Client: The target is a Bacteroidota protein of the glyoxalase/bleomycin resistance protein/dioxygenase superfamily: MTINHLNLPVSNVAEATTFFESHFDFKCLETKGDNMIAVLRNPADFTLVLMSSKMNRNENTTYPDAFHIGFILDSTEKVNETFSKLKAGGIQLEREPQKIRDSFGFYFYFGELFIEVAHYLD

The starting minibinder is: SAELMKELRGMDFKGNHGALAFFIAEFTKYAFGEEVSEEDADVLKEFVEVGKQLDENPTPELQERYNDLHDQWPQMIFRILLN

Modelled complex:
């Protein structure tokens, strides 16, 4: 059993679509309602549906405390490569990738979204 | 319509349950059109009605129903998107 999809509210669907396509190997398959919804899919057949937070109750754009998503990569080299590409793309990155317990990686914010990029060490 | 959607997108729905429900209902019809079933359309009508009632008379029962109807909307959309 695997997680097949995530429905993710975001403050700017177009901006988030570009971000996930540029950095995390997603492809936008379609958009709906003048880019208020975008359906993205990655090579692992995982579906990411981005929806405008305009539809949230009270237009809430914040996530619960500790909410984050994580991308687990095949190697430390891929983690470092991803960090360098994000930095070159203008993403604010406060700490270099580093070893933490049984992983090598880093965390950052894209808007309100907290994201982990890591490789699990054997 | 596209012009209605442009107007609604510019509105502030904070604290206005009926307006948010109306926006969601109109957006769903605009974005998905004929893919919206009669059953789904009936859910959207109730959502708008409950939202208006909640604005006029906020009770825990109406809040619970509104939240339930709001939660049904993503389920509806995902069924349509993955059909």
């Amino acid at each position: 059993m695997t997680i097949n999809h995530l429905n993710l509210p975001v403050s700017n669907v177009a901006e988030a679509t570009t971000f996930f396509e540029s950095h995390f190997d997603f492809k936008c398959l379609e958009t709906k309602g003048d880019n208020m919804i975008a359906v993205l899919r990655n090579p692992a057949d995982f579906t990411l549906v981005l929806m405008s937070s305009k539809m949230n109750r009270n237009e809430n754009t914040t996530y619960p405390d500790a909410f984050h998503i994580g991308f687990i990569l095949d190697s430390t080299e891929k983690v470092n490569e991803t960090f360098s590409k994000l930095k070159a793309g203008g993403i604010q990155l406060e700490r270099e990738p580093q070893k933490i317990r049984d992983s090598f990686g880093f965390y950052f914010y894209f808007g309100e979204l907290f994201i982990e990029v890591a490789h699990y060490l054997d | 319509s596209a012009e209605l959607m442009k107007e609604l997108r510019g509105m502030d729905f904070k604290g206005n349950h009926g307006a948010l429900a109306f926006f969601i209902a109109e957006f769903t019809k605009y974005a998905f059109g004929e893919e919206v079933s009669e059953e789904d359309a009936d859910v959207l009508k109730e959502f708008v009605e409950v939202g208006k009632q909640l604005d006029e008379n906020p009770t825990p029962e109406l809040q619970e129903r509104y939240n339930d109807l709001h939660d049904q909307w993503p389920q509806m959309i995902f069924r349509i998107l993955l059909n």

Where does it sit?

Consultant: It lies across target strands bearing H5, K32, M36, I37, V49 and M51, the G33–D34 loop, and a stretch from helical K54 and M55 to loop residue E59. Every structure and outcome here is computed, not measured.

Client: The first round makes binder mutations D12E/F32I. Loop residue D12 sits near the like charge of target E59; F32, in helix 2, packs against target K32 and I37. Does binding survive intact?

Consultant: No, it is predicted to weaken, so the start remains the incumbent, our best so far. No reliable pose emerges. Isoleucine may cover less surface than the ring, but either mutation could be responsible.

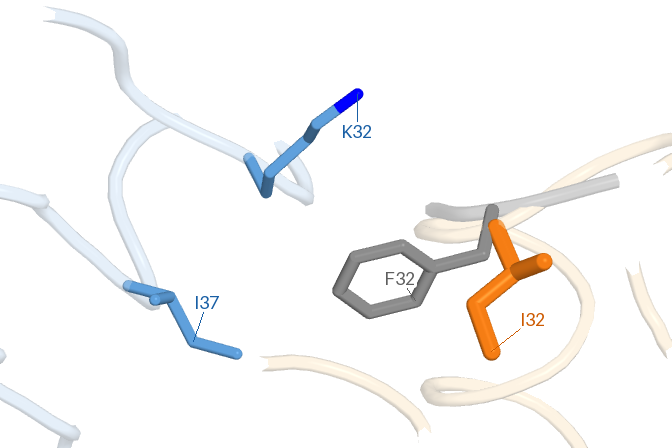
F32I overlaid on the earlier pose beside target K32 and I37, with the old side chain gray, the new orange and target residues blue. Here and below, any dashes link polar atoms that lie close in one sampled model; only those that persist from model to model count as bonds in the text.

Client: Evaluate L8M/F13A against the incumbent. L8, in helix 1, grazes target K54; loop residue F13 rests on target K54 and E59, with a backbone hydrogen bond to E59.

Consultant: It probably underperforms and is dropped. Its placement is also uncertain, so lost packing from the small alanine is only a guess.

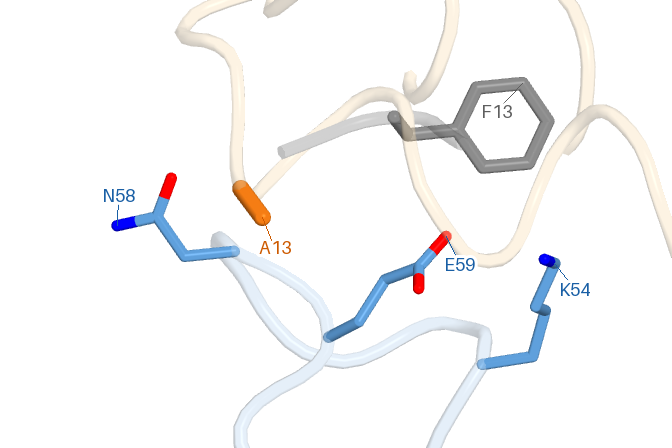
F13A overlaid on the earlier pose, near target K54, N58 and E59.

Client: Next is R9Y/L20H. R9, in helix 1, salt-bridges target D34, touches M36 and hydrogen-bonds to D34 and K54. L20, in helix 2, leans on target M55. Does this weaken the interaction?

Consultant: No, the predicted interaction tightens greatly, making this the incumbent. Y9 lies against target D34 and M36, hydrogen-bonding to D34 and the G33 backbone. H20 keeps the M55 contact and bonds to the target's K54 backbone. Rings that both pack and hydrogen-bond seem to suit these edges, though the credit cannot be divided.

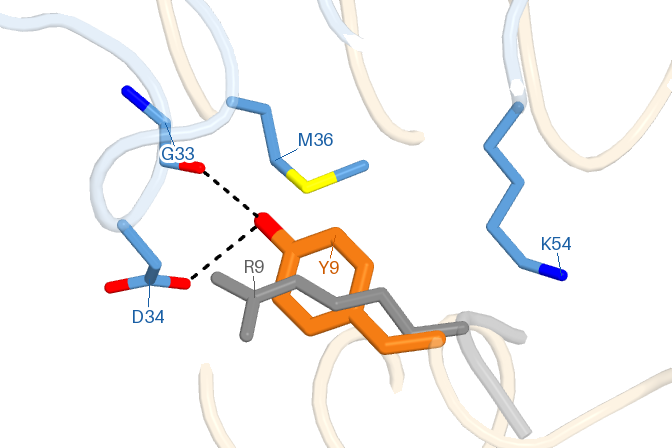
R9Y with target G33, D34, M36 and K54.

Client: Then comes F13L/H70Y. F13 still touches target K54 and E59. H70, in helix 4, bonds to the target's M55 backbone and contacts N56 and R57. Is the binder worse afterward?

Consultant: No, it is predicted to bind better and takes over. L13 holds on to target E59, while Y70 preserves the M55 bond and R57 packing. Binder H20 gains a bond to the target's N56 backbone, although binder D71 loses its R57 salt bridge. The pair may seat this stretch more snugly.

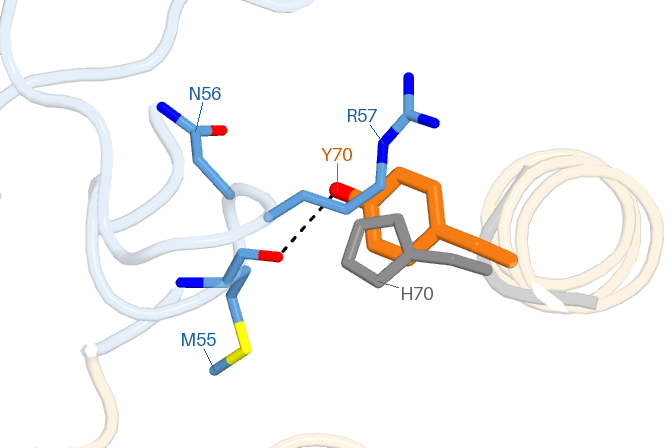
H70Y with target M55, N56 and R57.

Client: In helix 4, N67 hydrogen-bonds to target R57, and P74 has no lasting contact. Does N67D/P74M sacrifice binding strength?

Consultant: No, predicted strength improves, and both mutations carry forward. D67 salt-bridges target R57, M74 brushes target N7, and binder K14 gains a salt bridge to target E59. Charge pairing plausibly helps, as might removing a proline from a helix.

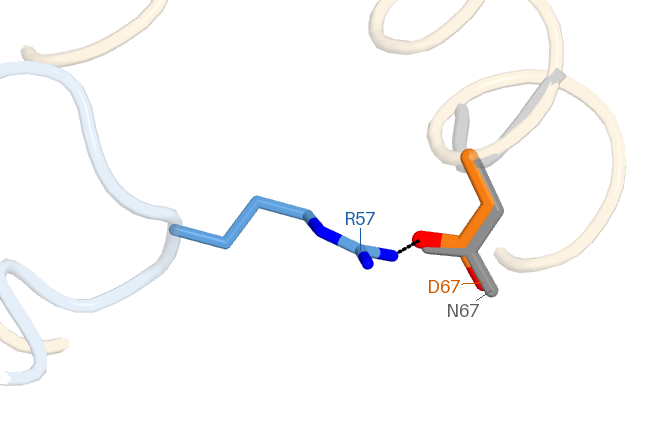
N67D with target R57.

Client: F27, in helix 2, nestles against target G33, M36, I37 and M55; loop residue E35 salt-bridges target K32. Does binding survive F27R/E35G intact?

Consultant: No, predicted binding weakens sharply, and the incumbent stays. R27 reaches the target's D34 backbone but packs only against M36. G35 loses the salt bridge, and binder Y9 lets go of target G33 and D34. A charged side chain probably suits this greasy patch poorly.

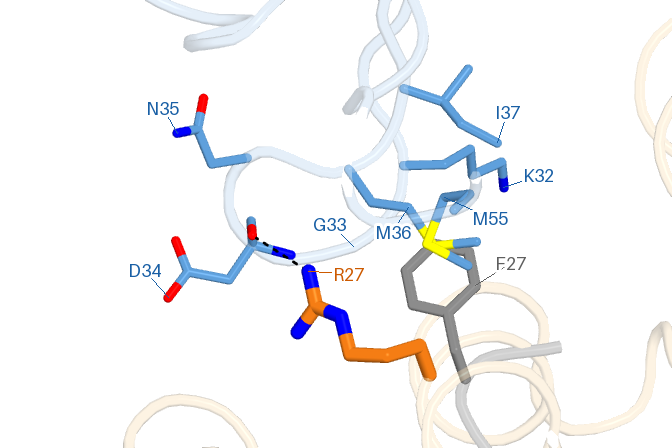
F27R with target residues K32 through I37 and M55.

Client: How does A31G/D67E compare? A31, in helix 2, touches target K32, and D67 pairs with target R57.

Consultant: It probably underperforms the incumbent and is set aside. G31 only skims target K32 and G33, while E67 retains the salt bridge. Binder Y9 loses its bond to target D34. Glycine may loosen the helix, or the longer acid may fit less well.

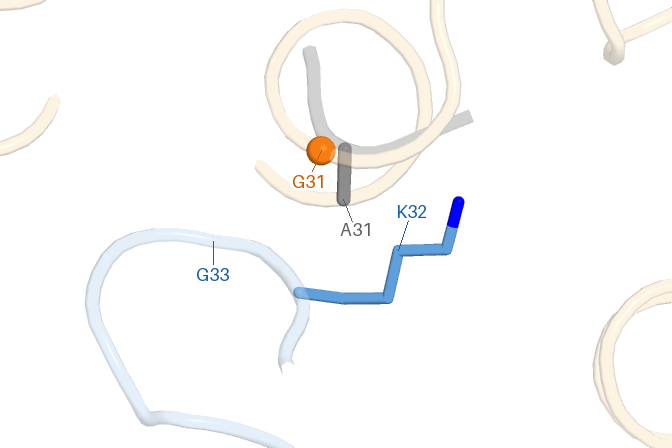
A31G with target K32 and G33.

Client: Does D12L/F27R weaken the interaction? D12 lies near target E59, and F27 covers the patch around target M36 and M55.

Consultant: Yes, heavily in the prediction, so it is discarded. L12 makes no lasting contact. R27 bonds to the target's G33 and D34 backbone but misses I37, and binder Y9 again releases that loop. Two large losses sharing F27R point toward the arginine.

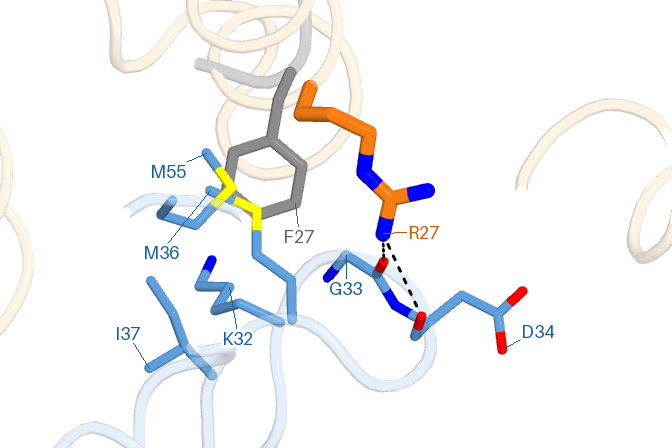
F27R with target K32, G33, D34, M36, I37 and M55.

Client: H20 touches target M55 and bonds to the K54 and N56 backbone; D67 salt-bridges target R57. Is the binder worse after H20A/D67E?

Consultant: Yes, it is expected to bind worse and is not kept. A20 falls out of contact, E67 touches target R57 without a salt bridge, and binder K14 loses its bridge to target E59. Alanine's side chain cannot hydrogen-bond, which likely contributes.

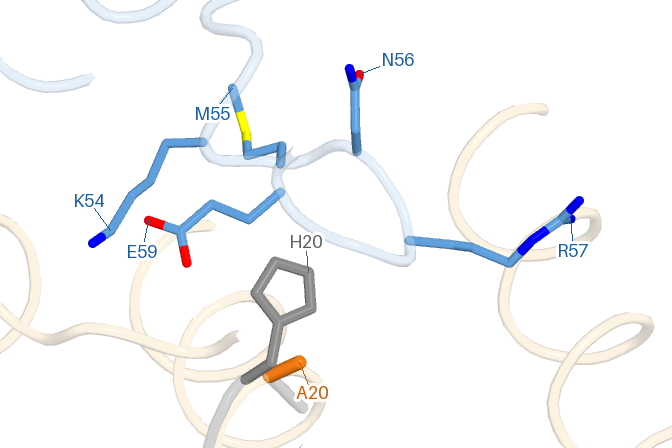
H20A with target K54, M55, N56, R57 and E59.

Client: In helix 2, F23 rests on target K54 and M55, while Y30 lies over target G33 and D34 and hydrogen-bonds to D34. Does F23W/Y30F sacrifice strength?

Consultant: Yes, much predicted strength is sacrificed, and the incumbent holds. W23 adds contact with target M36, but F30 keeps only G33, and binder Y9 also loses D34. The missing hydroxyl is a suspect, though tryptophan's bulk could matter.

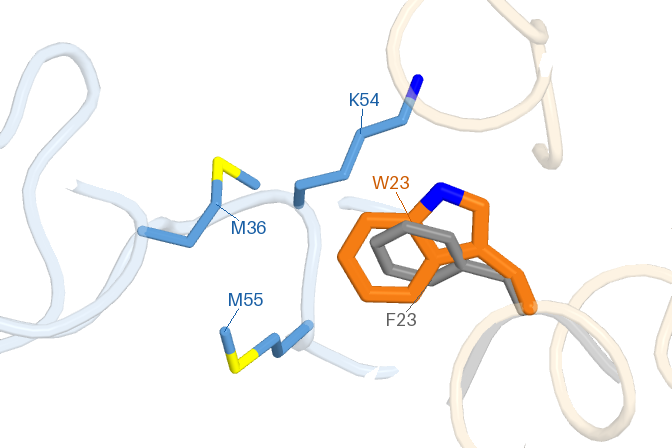
F23W with target M36, K54 and M55.

Client: Does binding survive Y30T/L82F intact? Y30 holds target G33 and D34; L82, in helix 4, touches target H5.

Consultant: No, modelled binding weakens, so neither is adopted. F82 spreads across target H5, T47 and V49, but T30 loses contact and binder Y9 leaves the G33–D34 loop. Threonine's hydroxyl presumably cannot reach as far as tyrosine's.

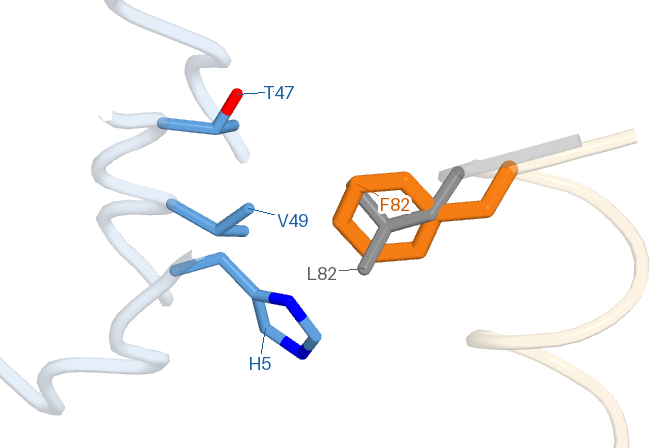
L82F with target H5, T47 and V49.

Client: Evaluate K14L/Y30F. Loop residue K14 touches target N58 and salt-bridges E59, while Y30 bonds to target D34.

Consultant: It probably falls far short of the incumbent, which stays. L14 keeps target N58 and bonds to E59 through its backbone, without charge pairing. F30 and binder Y9 both lose target D34. Weakened anchoring at both acidic residues could explain the drop.

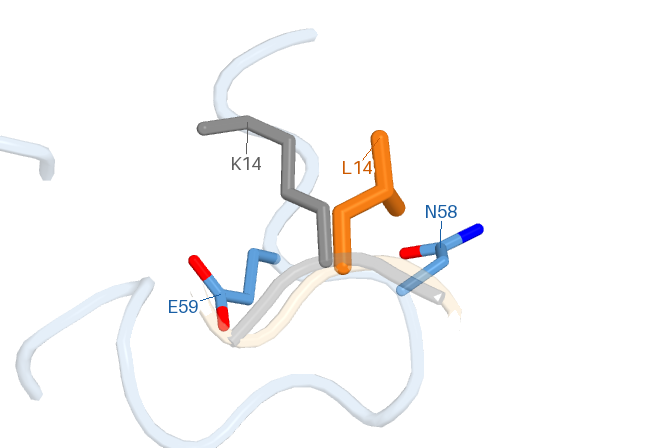
K14L with target N58 and E59.

Client: E35 pairs with target K32; F78, in helix 4, lies on target N7, V49 and M51. Does E35W/F78M weaken the interaction?

Consultant: No, the predicted interaction is essentially unaffected, and the incumbent is retained. W35 just brushes target K32, and M78 keeps only N7. Binder M74 picks up target M51, perhaps compensating, or the lost contacts may simply matter little.

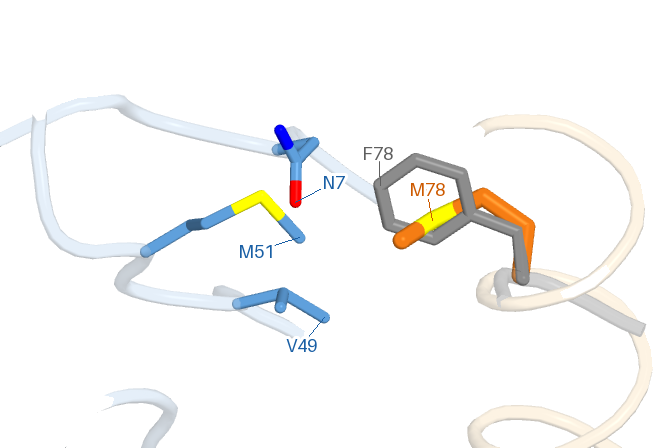
F78M with target N7, V49 and M51.

Client: F32 sits against target K32 and I37; Y70 bonds to the target's M55 backbone and packs against R57. Is the binder worse after F32D/Y70L?

Consultant: Yes, it is predicted to bind far worse and is rejected. D32 finds no steady partner, even with a target lysine nearby. L70 keeps target R57 but loses the bond, and binder H20 trades its contacts for a bond to the target's M55 backbone. Both rings probably supply packing that the replacements cannot.

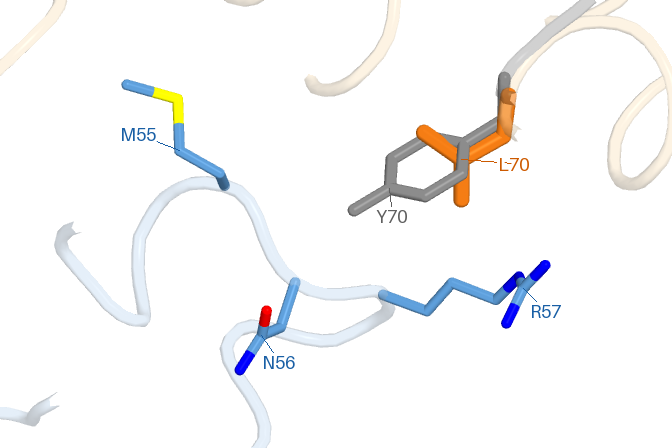
Y70L with target M55, N56 and R57.

Client: Does Y30W/D67E sacrifice strength? Y30 engages target G33 and D34, and D67 pairs with target R57.

Consultant: Yes, predicted strength falls, leaving the incumbent in place. E67 keeps the salt bridge, but W30 touches only target G33, and binder Y9 slips off that loop. Every replacement for Y30 loses target D34, suggesting that tyrosine's reach and hydroxyl both count.

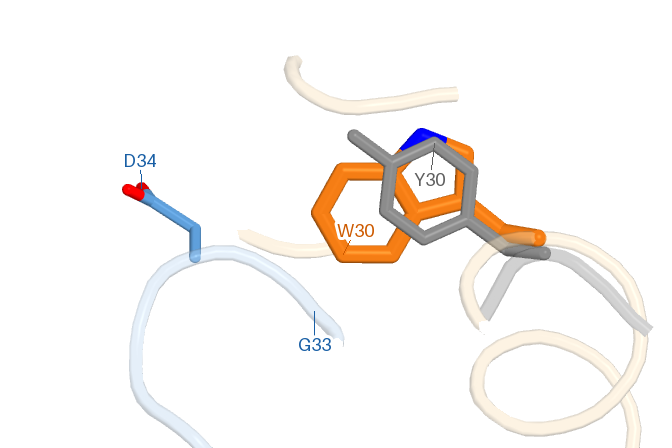
Y30W with target G33 and D34.

Client: D12 neighbors target E59, and F27 contacts target G33, M36, I37 and M55. Does binding survive D12E/F27I intact?

Consultant: No, it weakens greatly in the prediction and is dropped. E12 has no stable contact. I27 keeps only target M36 and M55, and binder Y9 again loses target G33 and D34. As with arginine, the likely problem is losing the broad, flat ring; hydrophobicity alone seems insufficient.

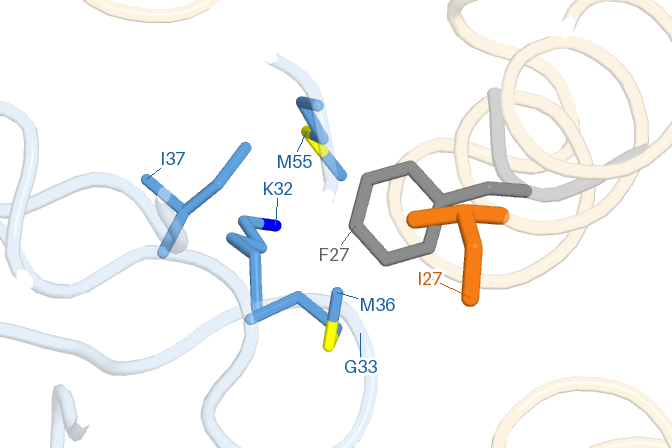
F27I with target K32, G33, M36, I37 and M55.

Client: Which design is best overall?

Consultant: The one carrying R9Y/F13L/L20H/N67D/H70Y/P74M, predicted to bind far better than the start, with a confidently modelled interface: SAELMKELYGMDLKGNHGAHAFFIAEFTKYAFGEEVSEEDADVLKEFVEVGKQLDENPTPELQERYDDLYDQWMQMIFRILLN

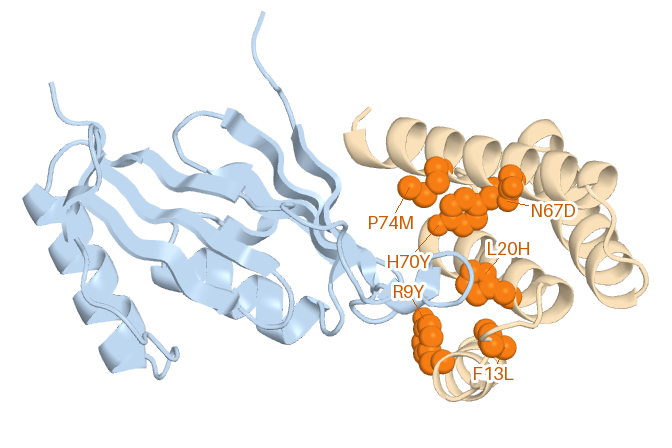
The whole final complex, with the target pale blue, the binder pale orange and side chains that differ from the start as orange spheres.

Client: What does this target want from a binder?

Consultant: Mutations came in pairs, so individual roles are inferred. The predictions favor phenylalanine at binder position 27 over target M36, I37 and M55, another at 32 against K32 and I37, and tyrosines at 9 and 30 holding the G33–D34 loop. They favor rings that hydrogen-bond, H20 and Y70, along the target's K54–N56 backbone, plus complementary charges: binder D67 for target R57 and binder K14 for target E59. Binder positions 35 and 78 look more tolerant.

They argue against charged or branched aliphatic replacements at 27 and 32, replacing Y30, and trimming H20 or A31. Every design with glutamate at 67 also does worse, even when its salt bridge persists. Above all, avoid changes that pull binder Y9 away from target D34, a recurring feature of the designs predicted to bind less well.